User: My starting design is a nanobody against a deaminase from a Campylobacterota bacterium.

Target: MKFVTTSDAPAAIGPYSQAVIAHGLVYTSGQLGLLPNGELADSSAGKQMYQIMKNLYYILDTAGSQLTDVIKTTIYLEDMRDFEEMNEIYTYHFKEHKPARTTIAVRSLPMGVKIMIDCVALAHTNADFG

Nanobody: QVQLQESGGGLVQAGGSLRLSCAASGIISNIDYMAWYRQTPGKQRERIAIIKFNLDIEYVDSVKGRFTISRDDAKNTMYLQMNSLIPEDTAVYYCNLGIRRRGKDYEFWGRGTQVTVSS

Predicted starting complex, target first:
């Protein structure tokens, strides 16, 4: 079991890792629309969604994975009214790749953010990525 | 090995328009930013337009309202629409692309395309 850490995504500020690699799979923590320094990137759902995708990209990259290796996404929305904007940006980043997906609205999210996403992805060796 | 190729430069009369294209080839999994620069003889290369990862766009004041940067991710191509050209826009125009991977920054440049605006 390997613990993933990168300075290119928000640091873990509690008893968790940015991601864990086990049994050929990458499990990410819930990613928020925060800059690596921990500040909120923007108050809007759309800008938070772009930042979430950036954070996920760097965590997966560090883990020897990529967006096309994602097999499951879980999307937590503060308000389901943000679904369409989230979905447009999601589609922009995943393109033709279609992981299994759950999307739910929740009572609240950490720090009052509007979106949180975690994912599970295939992990590869450095030889597979070059 | 990302390679950038600009096209669309040339000679144009003042008040005219040109559309520059920048085609990117190679494996491009995550683009942190794309930008246009220009350079006149004897001066430093100047960034005139940028699209950031979050798709925010910034222009220098001298081109605001006249130039429009855009990108087509399906074609891995960036564009610069240049309208209301003036002789001061005469320069070599370069496309620029940044990628950050595994903690390292990688920066790529095209060879440049000449734009000449005659009075």
């Amino acid at each position: 079991m390997k613990f993933v850490t990168t300075s290119d995504a928000p640091a873990a500020i509690g008893p968790y890792s940015q991601a864990v690699i086990a049994h050929g799979l990458v499990y990410t923590s819930g990613q928020l629309g925060l800059l690596p320094n921990g500040e909120l990137a923007d108050s809007s759902a759309g800008k938070q969604m772009y930042q979430i995708m950036k954070n996920l990209y760097y965590i997966l990259d560090t883990a020897g994975s990529q967006l096309t290796d994602v097999i499951k996404t879980t999307i937590y929305l503060e308000d389901m009214r943000d679904f369409e904007e989230m979905n447009e940006i999601y589609t922009y980043h995943f393109k033709e790749h279609k992981p299994a997906r759950t999307t739910i609205a929740v009572r609240s999210l950490p720090m009052g953010v509007k979106i949180m996403i975690d994912c599970v992805a295939l992990a590869h060796t450095n030889a597979d990525f070059g | 090995q990302v390679q950038l190729q600009e096209s669309g430069g040339g000679l144009v009369q003042a008040g005219g328009s040109l559309r520059l294209s920048c085609a990117a080839s190679g494996i491009i999994s995550n683009i942190d930013y794309m930008a246009w620069y220009r350079q006149t003889p004897g001066k430093q290369r100047e960034r005139i337009a940028i699209i950031k990862f979050n798709l925010d766009i910034e222009y220098v004041d001298s081109v605001k309202g006249r130039f429009t940067i855009s990108r087509d991710d399906a074609k891995n191509t960036m564009y610069l629409q240049m309208n209301s050209l003036i002789p001061e826009d005469t320069a070599v125009y370069y496309c620029n692309l940044g990628i950050r991977r595994r903690g390292k920054d990688y920066e790529f440049w095209g060879r440049g395309t000449q734009v000449t605006v005659s009075s």

How does it sit?

Model: It lies mostly against target helices. All structures and binding outcomes here are computed, not measured. Numbering is sequential along each chain, with no antibody scheme.

CDR1 meets target K54, Y57 and Y58, while CDR2 covers K47, Y50 and K54. The nanobody's framework D73 hydrogen-bonds to target Y92, and its CDR3 arginines pair with target D61 and loop residue D8. This design is the first baseline, and each mutation is made on the best so far.

User: Nanobody N30 rests on target Y57, and F53 on K54. What is the expected effect of N30V with F53W?

Model: Little predicted change, so the baseline stays. V30 keeps Y57, and W53 reaches target M53, K54, Y57, H93 and the Y50 backbone. Nanobody D32 loses its hydrogen bond to Y58, perhaps offsetting those gains.

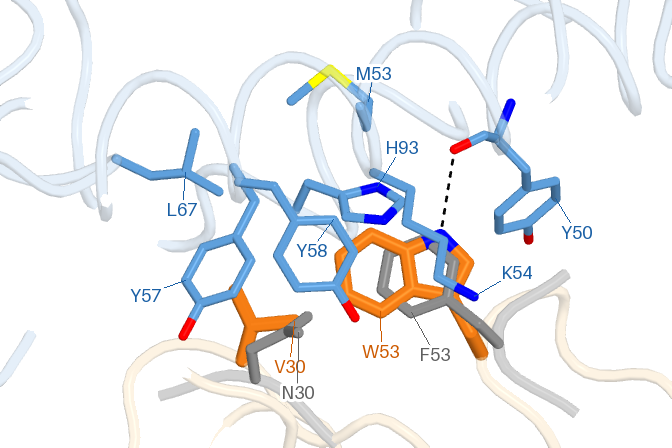
N30V and F53W near target Y50, K54 and Y57, with old side chains gray, new ones orange and target residues blue. These views use one predicted model apiece and draw its polar contacts as dashes; a bond that most other predictions lack is treated as absent in the text.

User: D56 forms a salt bridge with target K47. Which binds more tightly, D56R or the baseline?

Model: The baseline, by a wide predicted margin. The variant finds no reliable pose, probably because an attraction to the lysine becomes a repulsion.

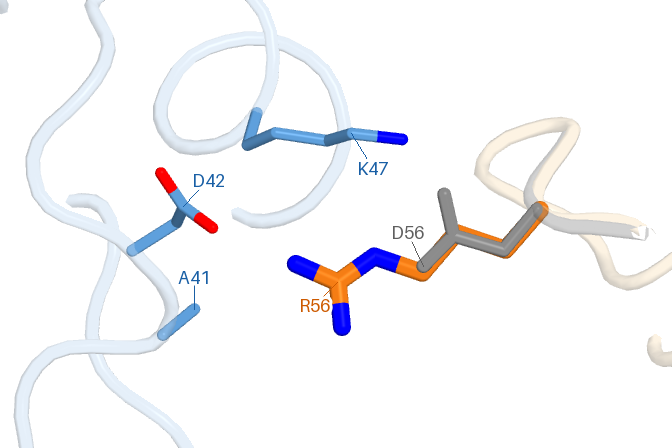
D56R overlaid on the earlier pose, near target D42 and K47.

User: L55 lies against target Y50. Does L55F diminish binding?

Model: No, it is predicted to enhance it and becomes the baseline. F55 touches both Y50 and Y92, and nanobody F53 gains target Q51. The larger ring seems to span two tyrosines where leucine reaches one.

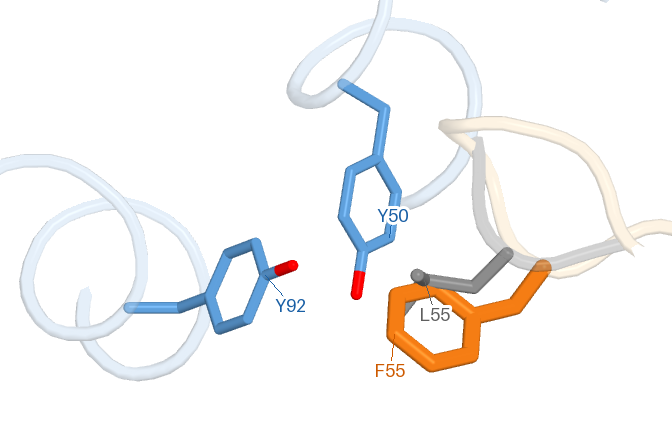
L55F with target Y50 and Y92.

User: F53 now contacts target Y50, Q51 and K54. Is F53W alone a stronger binder?

Model: No, it is predicted to be much weaker. W53 touches the same residues, while the D32 bond to target Y58 disappears. That bond also vanishes in the neutral N30V and F53W design, so contacts don't fully explain the drop.

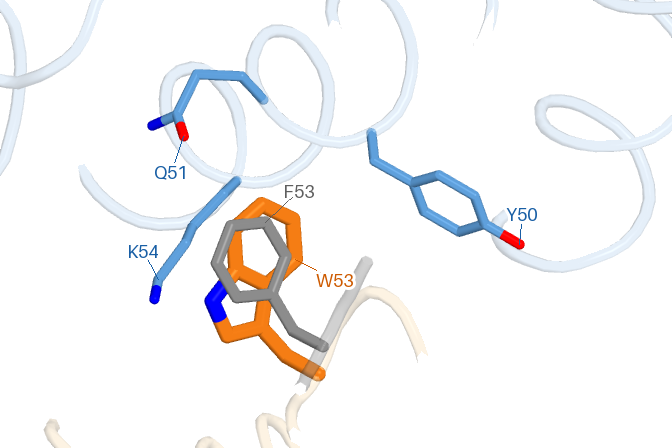
F53W with target Y50, Q51 and K54.

User: D32 bonds to target K54 and Y58, and R102 pairs with D61 and D128. What should D32P with R102S do?

Model: Expect binding to fall sharply, with no dependable pose. Both mutations remove salt bridges, and proline may distort CDR1, but their effects can't be separated.

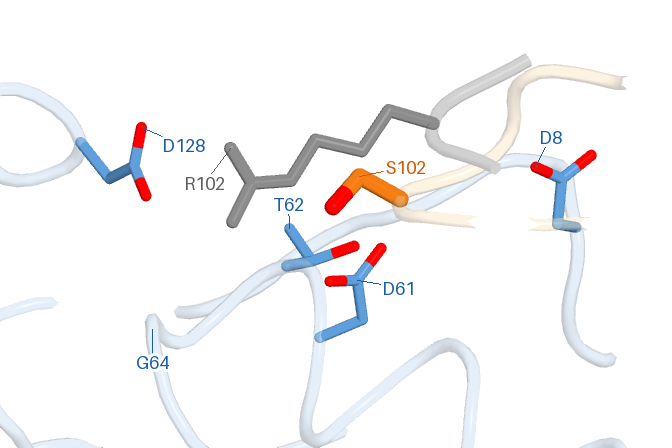
R102S overlaid on the earlier pose, near target D61 and D128.

User: N30 hydrogen-bonds to target K54 and touches Y57; F53 covers Y50, Q51 and K54. How does N30F with F53T compare with the baseline?

Model: The baseline is predicted to bind far better, and the variant has no convincing pose. Losing the ring at 53 could hollow out the interface, though neither mutation is isolated.

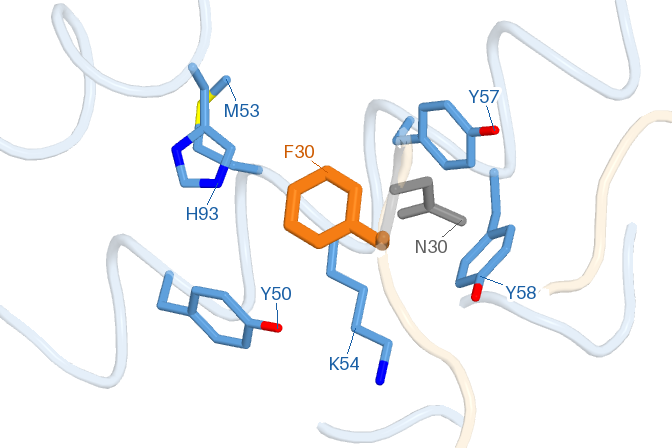
N30F near target K54, Y57 and Y58.

User: D32 has a salt bridge to target K54 and a hydrogen bond to Y58. Is binding diminished by D32E?

Model: No, predicted binding improves, and E32 is carried forward. It keeps both bonds and also lies against K54. The extra methylene likely adds contact while preserving the charge.

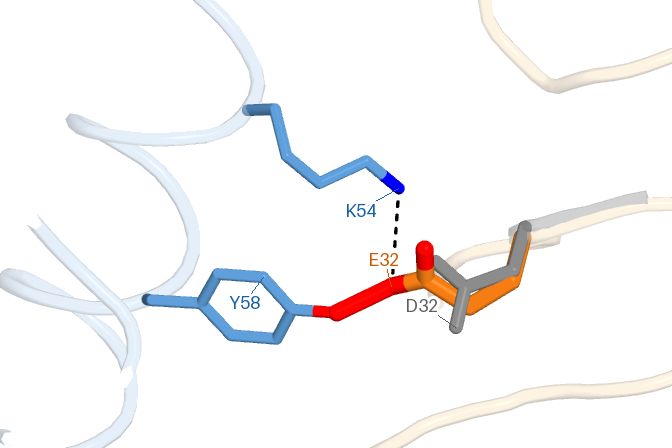
D32E with target K54 and Y58.

User: F55 spans target Y50 and Y92, and R102 makes hydrogen bonds and a salt bridge with D61. Does F55L with R102F bind more strongly?

Model: No, far more weakly in the prediction. L55 loses Y92, F102 still touches D61 but cannot pair with its charge, and CDR1 loosens its hold on target K54. Undoing the helpful L55F probably accounts for part of this.

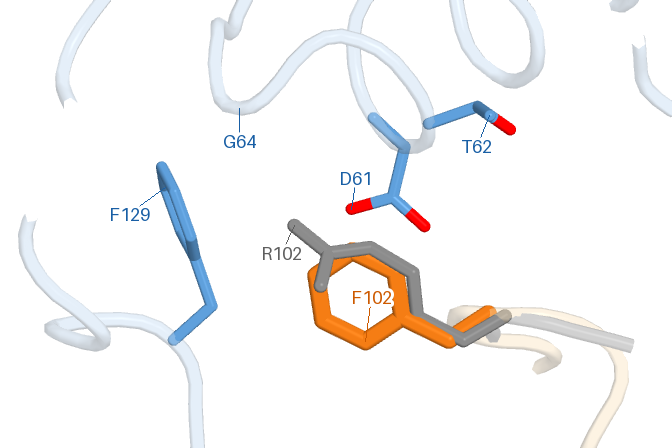
R102F near target D61, T62 and F129.

User: N30 contacts target K54 and Y57, while N54 touches Y50 and bonds through its backbone to K47. What is expected from N30F with N54D?

Model: Stronger predicted binding, making this the baseline. F30 lies across target K54, Y57 and Y58, with a backbone hydrogen bond to Y57. D54 takes over the K47 salt bridge from nanobody D56. Nanobody G103 gains a backbone bond to D8, while I31 and R102 lose theirs to target K54 and D61. Either mutation could drive the gain.

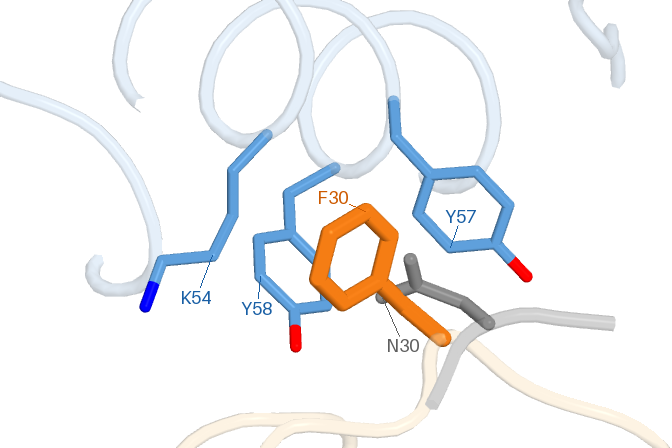
N30F with target K54, Y57 and Y58.

User: G103 has that backbone bond to target D8. Which binds better, G103Y or the baseline?

Model: The prediction favors the baseline. Y103 loses the bond and only grazes target S7 and D8. The turn may need glycine's small size or flexibility.

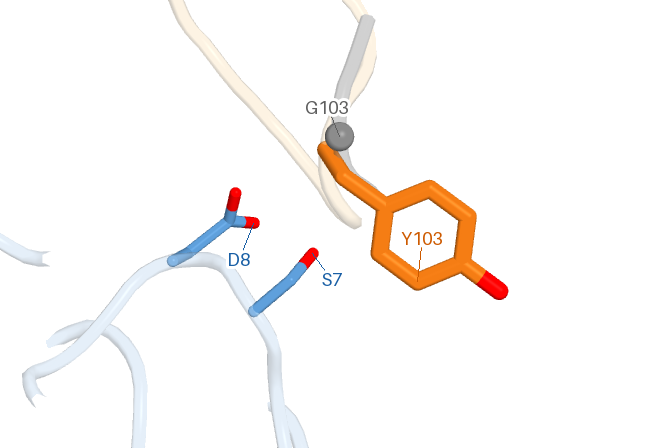
G103Y with target S7 and D8.

User: R101 forms a salt bridge with target D61. Does R101N diminish binding?

Model: Yes, predicted binding drops. N101 only brushes Y57 and D61. Nanobody R100 takes over D61, but E32 loses its salt bridge to target K54 and G103 its bond to D8. R101 may help hold the whole pose in register.

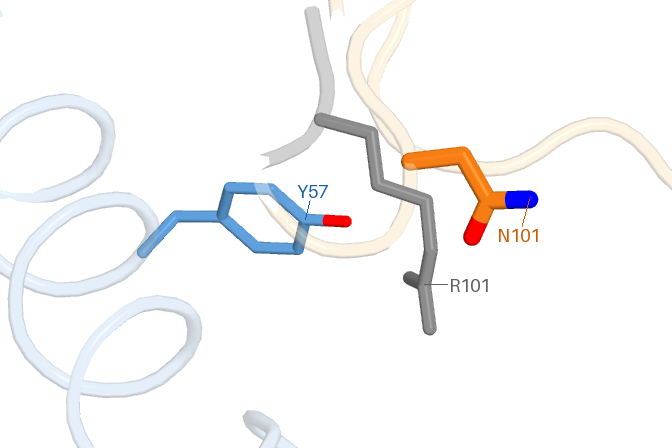
R101N near target Y57, with the old binder overlaid on the new pose.

User: E32 engages target K54 and Y58. Is E32Y stronger?

Model: No, it is computed to be much weaker. Y32 rests on K54 but forms neither the salt bridge nor the Y58 bond, and nanobody D73 loses its hydrogen bond to Y92. Bulk apparently cannot replace the carboxylate.

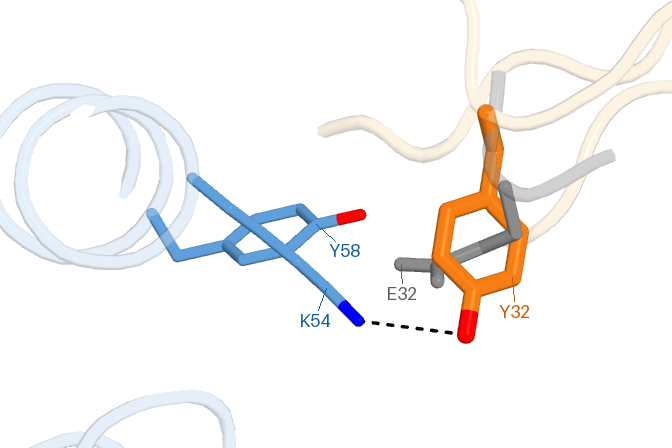
E32Y with target K54 and Y58.

User: Back to G103 and its backbone bond to target D8. What should G103R do?

Model: It is expected to diminish binding. R103 keeps that bond and adds one to target S7, so contacts don't explain the loss. As with tyrosine, a side chain may strain the turn.

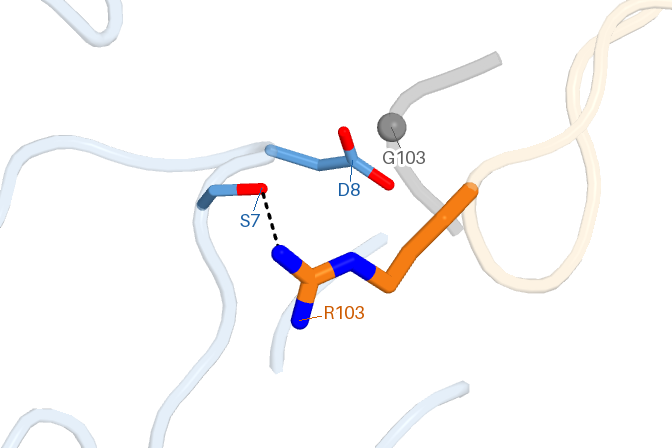
G103R with target S7 and D8.

User: D54 pairs with target K47 and touches Y50. Which is tighter, D54L or the baseline?

Model: The baseline, by far, in the model. L54 merely skims target A41, K47, Y50 and Q51. Nanobody F30 shifts toward M53 and H93, and F55 loses Y92, suggesting that the aspartate anchors the pose.

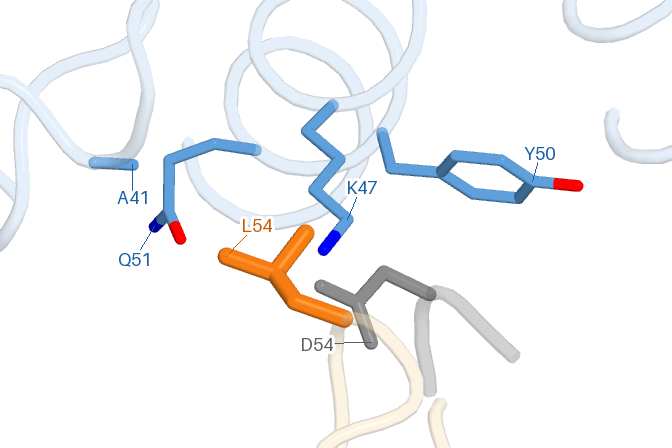
D54L with target A41, K47, Y50 and Q51.

User: F30 covers target K54, Y57 and Y58, and F55 covers Y50 and Y92. Is binding diminished by F30N with F55G?

Model: Yes, the predicted loss is large. N30 retains only Y57, and G55 makes no lasting contact. Nanobody D56 regains K47, but that evidently cannot make up for two missing rings.

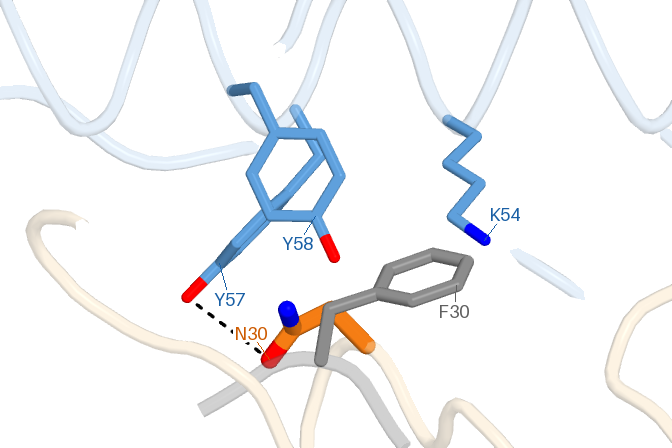
F30N with target K54, Y57 and Y58.

User: E32 pairs with target K54, and D54 with target K47. Does E32I with D54N bind more strongly?

Model: No, it is predicted to be far weaker, without a trustworthy pose. Both lysines lose their partners. Earlier designs dock well with N54, which casts suspicion on I32 without isolating it.

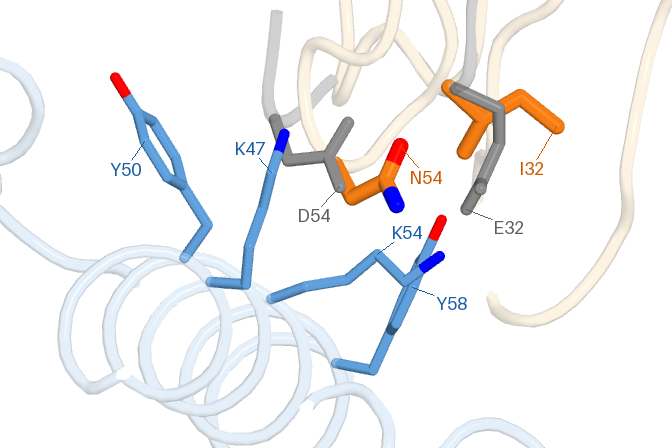
E32I and D54N overlaid on the earlier pose, near target K47, Y50, K54 and Y58.

User: I28 only grazes target Y57. What is the expected effect of I28M?

Model: Essentially none is predicted, and the baseline stays. M28 is just as marginal, probably too peripheral to matter.

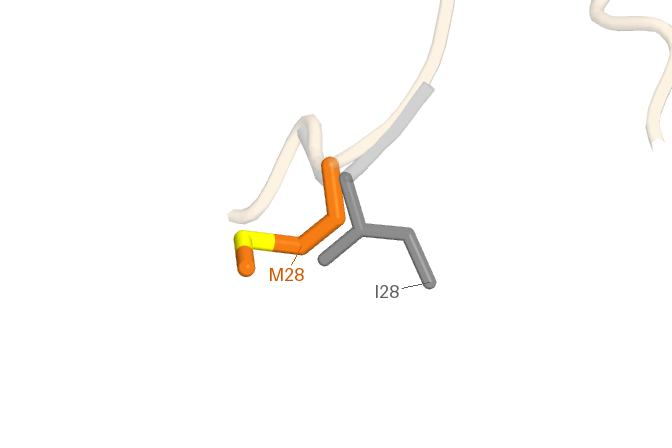
I28M, with no target residue close enough to draw.

User: F30 lies on target K54, Y57 and Y58. Which binds more tightly, F30Q or the baseline?

Model: The baseline is predicted to be much tighter. Q30 keeps the same partners and the backbone bond to Y57, so the contacts alone give no explanation. A flat, nonpolar ring may fit the tyrosines better than a flexible amide.

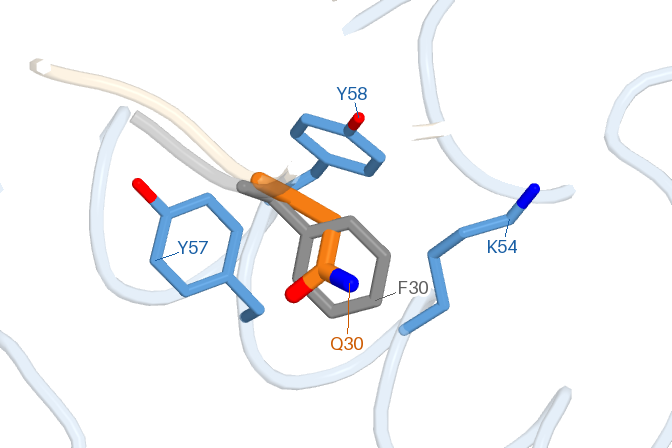
F30Q with target K54, Y57 and Y58.

User: Which design is best overall?

Model: The one carrying L55F, D32E, N30F and N54D. It has a confidently modelled interface and is predicted to bind far better than the start.

Its sequence: QVQLQESGGGLVQAGGSLRLSCAASGIISFIEYMAWYRQTPGKQRERIAIIKFDFDIEYVDSVKGRFTISRDDAKNTMYLQMNSLIPEDTAVYYCNLGIRRRGKDYEFWGRGTQVTVSS

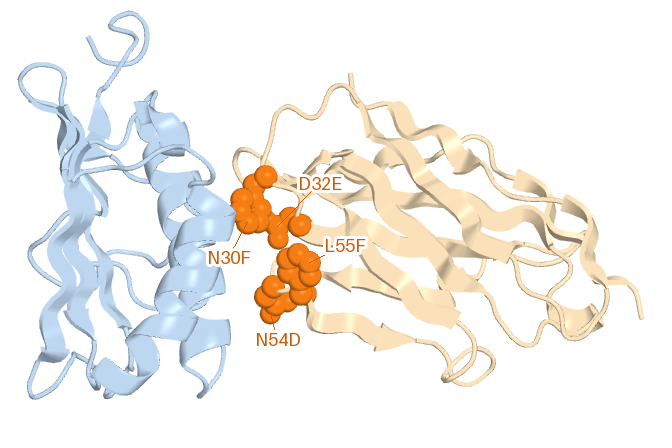
The final complex, target pale blue and nanobody pale orange, with side chains that differ from the start as orange spheres.

User: What does this target want from a binder?

Model: The predictions favor aromatic rings on its tyrosines and acids beside its lysines. Nanobody F30 covers target Y57 and Y58, F53 sits on Y50, Q51 and K54, and F55 spans Y50 and Y92. E32 pairs with target K54 and bonds to Y58, while D54 pairs with K47.

Around that core, nanobody R100 and R101 meet the target's acidic D8 and D61. The backbones of R102 and G103 also bond to D8, and framework R71 and D73 hydrogen-bond to Y92.

The predictions argue against losing the acids at nanobody positions 32 and 54, putting arginine at 56, trading away the phenylalanines or R101, and placing a large side chain at 103.